# Substitutions in a nanobody designed against a Ferrimonas thioredoxin-like protein

The starting design was a 119-residue nanobody, modelled with all three CDR loops against a thiol-disulfide isomerase or thioredoxin from Ferrimonas, possibly one domain of that protein. Every structure and binding outcome below came from computation rather than experiment.

Target sequence: MKLRPLLLSLTLAACSLPIHSLASNLPKVYPTGDPIEKPMIMTKFVEFSNARKPPELIFDDRQGKPVSMNQYQGKVTLINIWASWCGPCIKELPAMRQLEQDYAHKNLKVVPVSIDELSPDEVYNVLANYQLDDIDSLFDKEHSMNGVMPVNVVPATYVLDSNGNLVGFVRGYLDWEDKDVAPYLDQLIDKYTHLNPITP

Starting nanobody: QVQLVESGGGLVQAGGSLRLSCAASGYTSSIGKMGWYRQAPGKERELVAGIILLVDVTYYADSVKGRFTISRDNAKNTVYLQMNSLKPEDTAVYYCAAISLVGSITRYWGQGTQVTVSS

Residues were numbered sequentially along each chain, not by an antibody scheme. The nanobody's K33 (CDR1), I52 (CDR2), and I99, L101 and I105 (CDR3) gathered around target W85. Elsewhere in CDR2, V55, V57 and Y59 rested on target N129/Y130, V126 and L118, respectively. In CDR3, S104 and I105 met target N152, and R107 formed a salt bridge with target E117. Each mutant was built from the running best and compared with it.

## 1. I105L

With I105L applied, predicted binding was greatly reduced. In CDR3, isoleucine had packed against target W85, N152 and V154 and made a backbone-to-backbone hydrogen bond with N152. The mutant could not be placed reliably. Leucine is similarly hydrophobic but branches farther from the backbone, which suggested that shape mattered here.

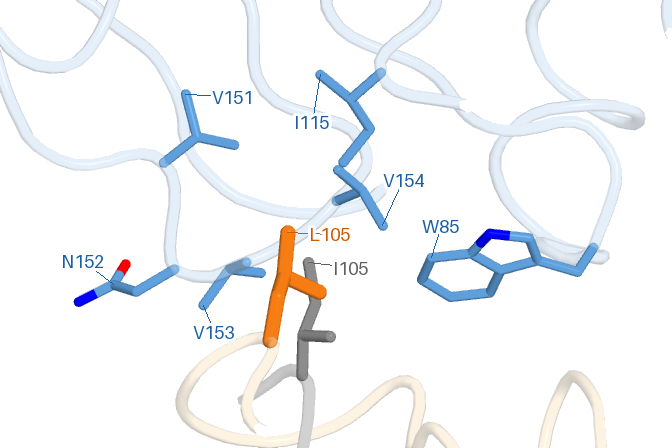
I105L beside target W85, N152 and V154, with the old side chain gray, the new one orange and target residues blue. Dashes in these pictures mark polar contacts in a single prediction; the text counts only contacts that most of the models share.

## 2. I99V

With I99V introduced, computed affinity held roughly steady. Both side chains lay against target W85, so the extra carbon of isoleucine appeared dispensable at this CDR3 position. The starting design remained the running best.

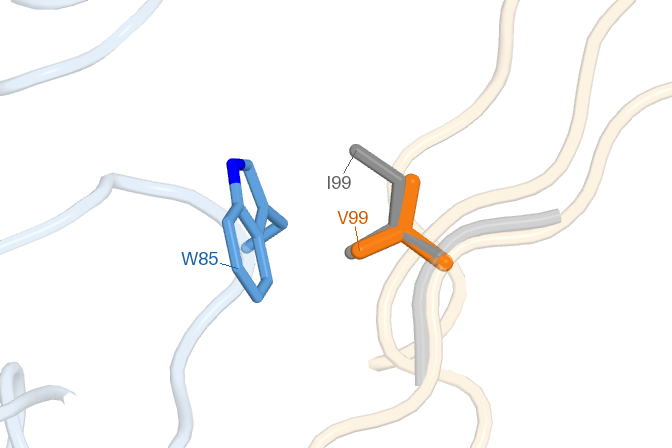
I99V beside target W85.

## 3. T106S

T106S was predicted to favor complex formation, and the mutant became the running best. Neither residue at this CDR3 position made a lasting target contact. Nearby, nanobody L101 exchanged target W85 for V154, and S104 stopped packing against target N152. Removing a methyl group may have let the loop settle differently, although these shifts did not clearly explain the gain.

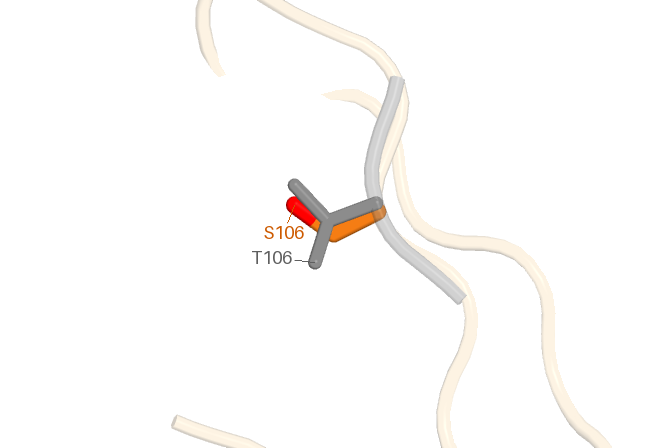
T106S, with no target residue near enough to draw.

## 4. V55Y

Under V55Y, the modelled interface became far weaker. The CDR2 valine had rested on N129 and Y130 in a target helix, whereas the mutant adopted no dependable binding orientation. The aromatic ring was plausibly too large for that space.

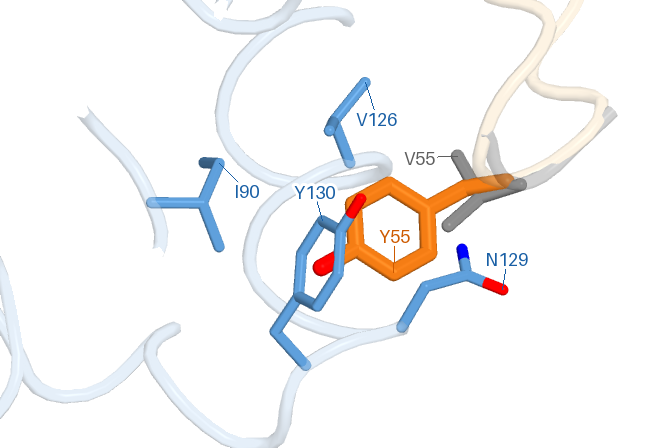
V55Y laid onto the earlier design's pose, near target V126, N129 and Y130.

## 5. I105N

With I105N applied, expected binding dropped sharply. No credible placement remained to compare with isoleucine's contacts at target W85, N152 and V154. A polar amide was probably a poor replacement for a branched hydrocarbon between tryptophan and valine.

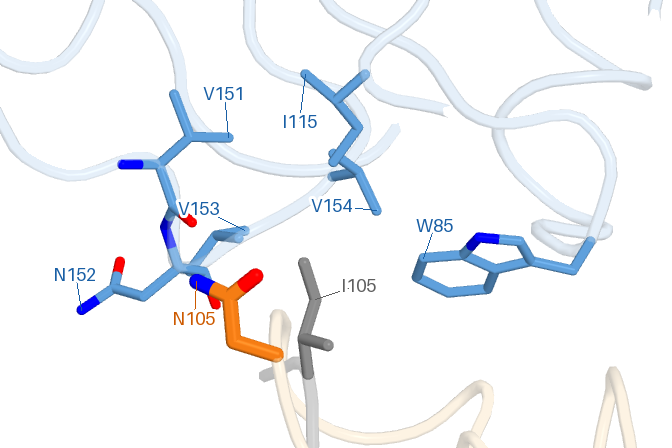
I105N laid onto the earlier design's pose, near target W85, N152 and V154.

## 6. L54I

With L54I introduced, predicted affinity fell. Both residues only grazed target G87 and Y130, so the contacts did not explain the loss. Branching closer to the backbone may have suited this part of CDR2 less well.

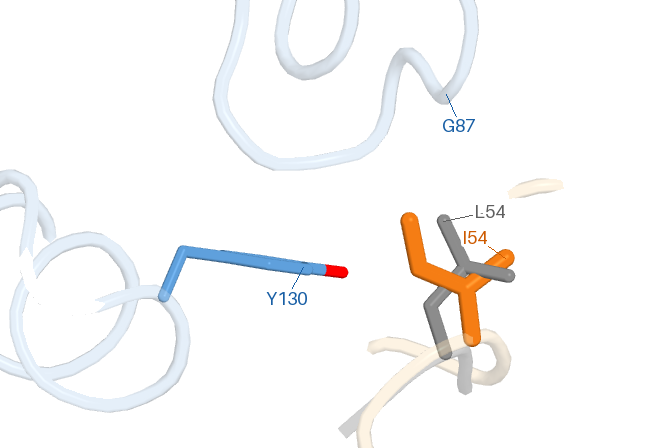
L54I beside target G87 and Y130.

## 7. G32Y and I105L

Together, G32Y and I105L were computed to disfavor complex formation strongly. G32 in CDR1 had brushed target W85 and I105 had packed against it, but the mutant's position on the target was uncertain. Because I105L alone had done similar damage to the starting design, the tyrosine's own effect could not be judged.

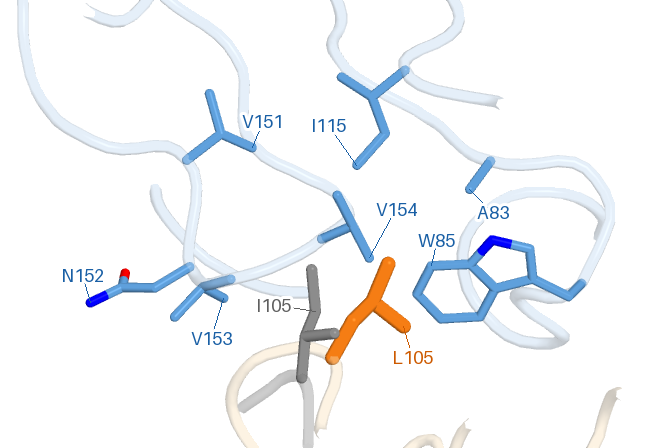
I105L from the double mutant laid onto the earlier design's pose, near target W85, N152 and V154.

## 8. I105K

Under I105K, the predicted interface became much weaker, and no trustworthy binding arrangement emerged. Keeping isoleucine's place among target W85, N152 and V154 would presumably have meant partly burying a charge, with an unbranched chain that filled the space differently.

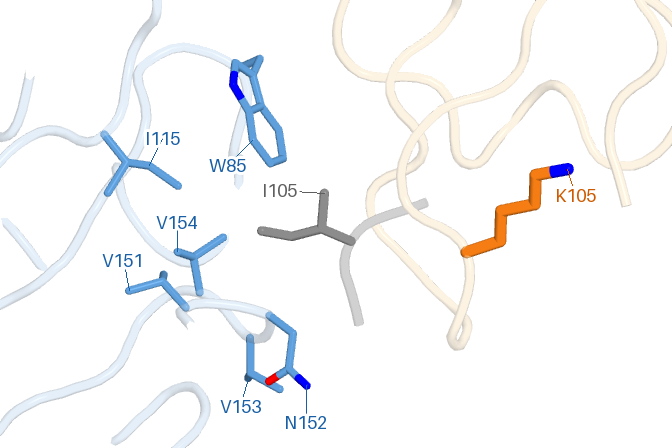
I105K laid onto the earlier design's pose, near target W85, N152 and V154.

## 9. V57Y

With V57Y applied, predicted binding was enhanced, and the substitution joined T106S in the running best. The CDR2 valine had reached only target V126. Tyrosine kept that contact, extended along the helix to E122 and N125, and hydrogen-bonded to both. A ring tipped with a hydroxyl seemed well matched to this partly hydrophobic, partly polar surface.

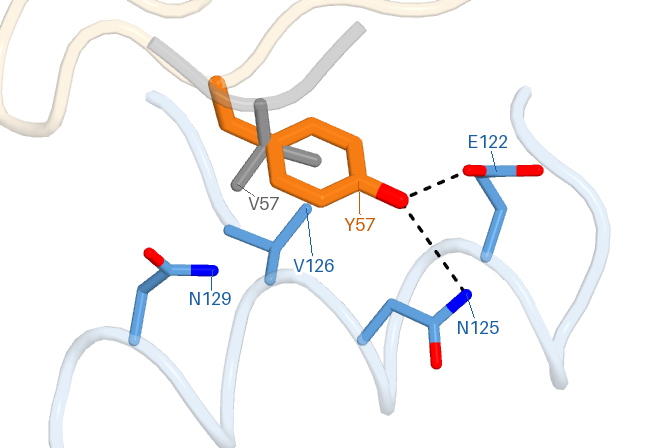
V57Y beside target E122, N125 and V126.

## 10. K33Q and S100A

With K33Q and S100A introduced, modelled affinity barely changed, and neither was carried forward from this mutant. In CDR1, glutamine lay against target W85 as lysine had, suggesting that packing there did not require a charge. In CDR3, alanine just reached W85, where serine had made no persistent contact. Opposing effects could not be excluded.

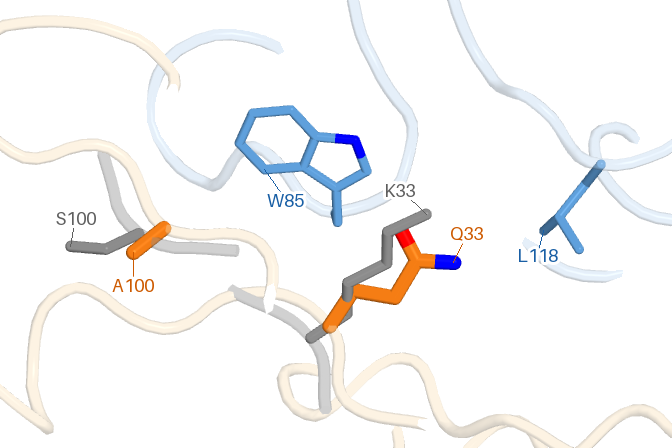
K33Q and S100A with target W85 and L118.

## 11. I105L and R107K

I105L with R107K was predicted to disfavor complex formation. Lysine preserved arginine's salt bridge to target E117. Leucine, this time in a defined complex, touched target V151 and V153 as well as W85, N152 and V154, but the backbone hydrogen bond to N152 was gone. Given the earlier mutants, leucine was the likelier cause, and broader packing may not have compensated for the lost backbone pairing.

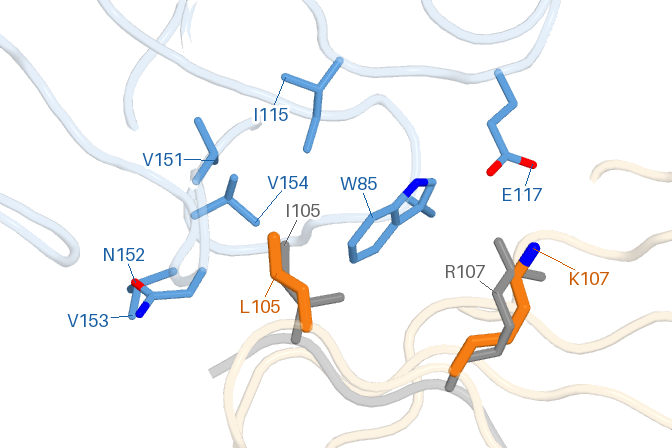
I105L and R107K with target W85, E117, N152 and V154.

## 12. S100A and V102L

Under S100A and V102L, the computed interface became stronger, and both entered the running best. Neither CDR3 position held a stable target contact before or after, so any benefit was presumably indirect, perhaps through loop conformation. Neither substitution was tested alone, and the gain belonged to the pair.

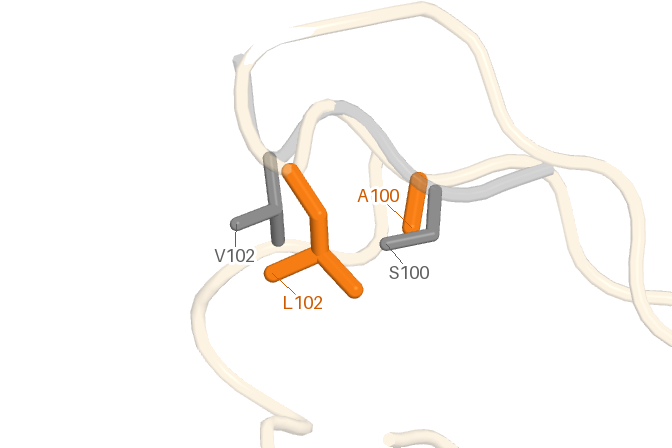
S100A and V102L, with no target residue near enough to draw.

## 13. R107Q

With R107Q applied, predicted binding was essentially maintained. The salt bridge from CDR3 to target E117 disappeared, and glutamine found no regular partner. The ion pair apparently contributed little, as is common where water competes for charges. The running best kept its arginine.

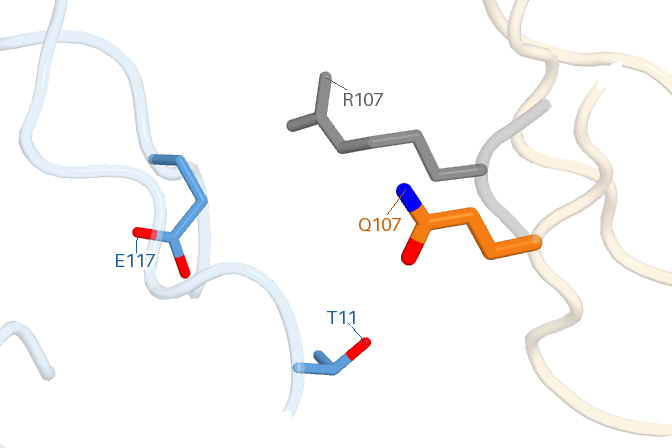
R107Q with target T11 and E117.

## 14. Y57M and S104N

With Y57M and S104N introduced, expected affinity declined. Methionine still packed against target E122 and V126, but lost tyrosine's contact with N125 and its remaining hydrogen bond, to E122. Nanobody V55 gained packing on target V126 while I52 lost it. In CDR3, N104 skimmed target N152 and V153 as serine had, and also R171. Losing the tyrosine was a plausible cause, although the two substitutions were not separated.

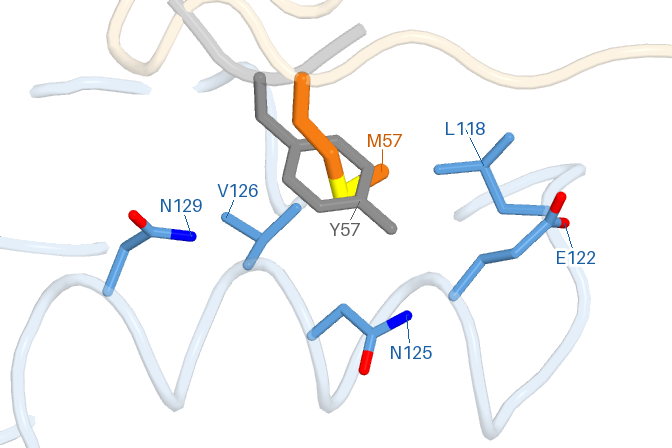
Y57M from the double mutant beside target E122, N125 and V126.

## 15. L101R

L101R was computed to disfavor complex formation. The CDR3 leucine had covered target W85, C86, P88 and V154. Arginine retained the first three contacts but replaced packing on V154 with a hydrogen bond to its backbone. That bond probably did not repay the cost of bringing a charge onto a largely nonpolar patch.

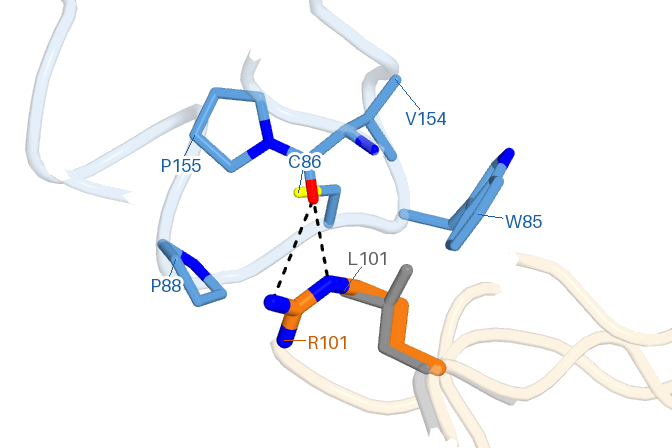
L101R beside target W85, C86, P88 and V154.

## The resulting design

The best design overall was mutant 12, carrying V57Y, S100A, V102L and T106S. Its predicted binding was far better than that of the starting design, and its interface was modelled with confidence.

Final nanobody: QVQLVESGGGLVQAGGSLRLSCAASGYTSSIGKMGWYRQAPGKERELVAGIILLVDYTYYADSVKGRFTISRDNAKNTVYLQMNSLKPEDTAVYYCAAIALLGSISRYWGQGTQVTVSS

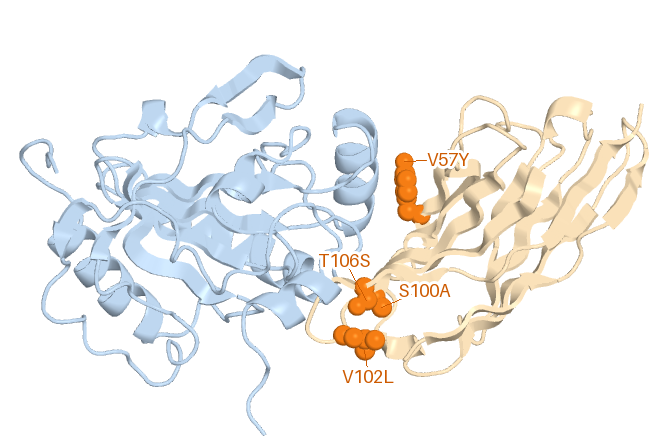
The final complex, with the target pale blue, the nanobody pale orange and side chains that differ from the start as orange spheres.

## What the predictions favored

The predictions favored hydrophobic enclosure of target W85 and its neighbors by the nanobody's I52, I99, L101 and I105, with K33 alongside. Position 105 needed isoleucine, with its backbone paired to target N152. Position 101 preferred leucine to arginine, while position 99 accepted valine. Along the target helix, CDR2 did best with leucine at 54, compact valine at 55 and a tyrosine at 57 that could hydrogen-bond to target E122.

Without contacting the target directly, CDR3 benefited from serine at 106 and from A100 paired with L102, whereas the salt bridge from R107 appeared optional. The changes to avoid were leucine, asparagine or lysine at 105, arginine at 101, a bulky ring at 55 and isoleucine at 54.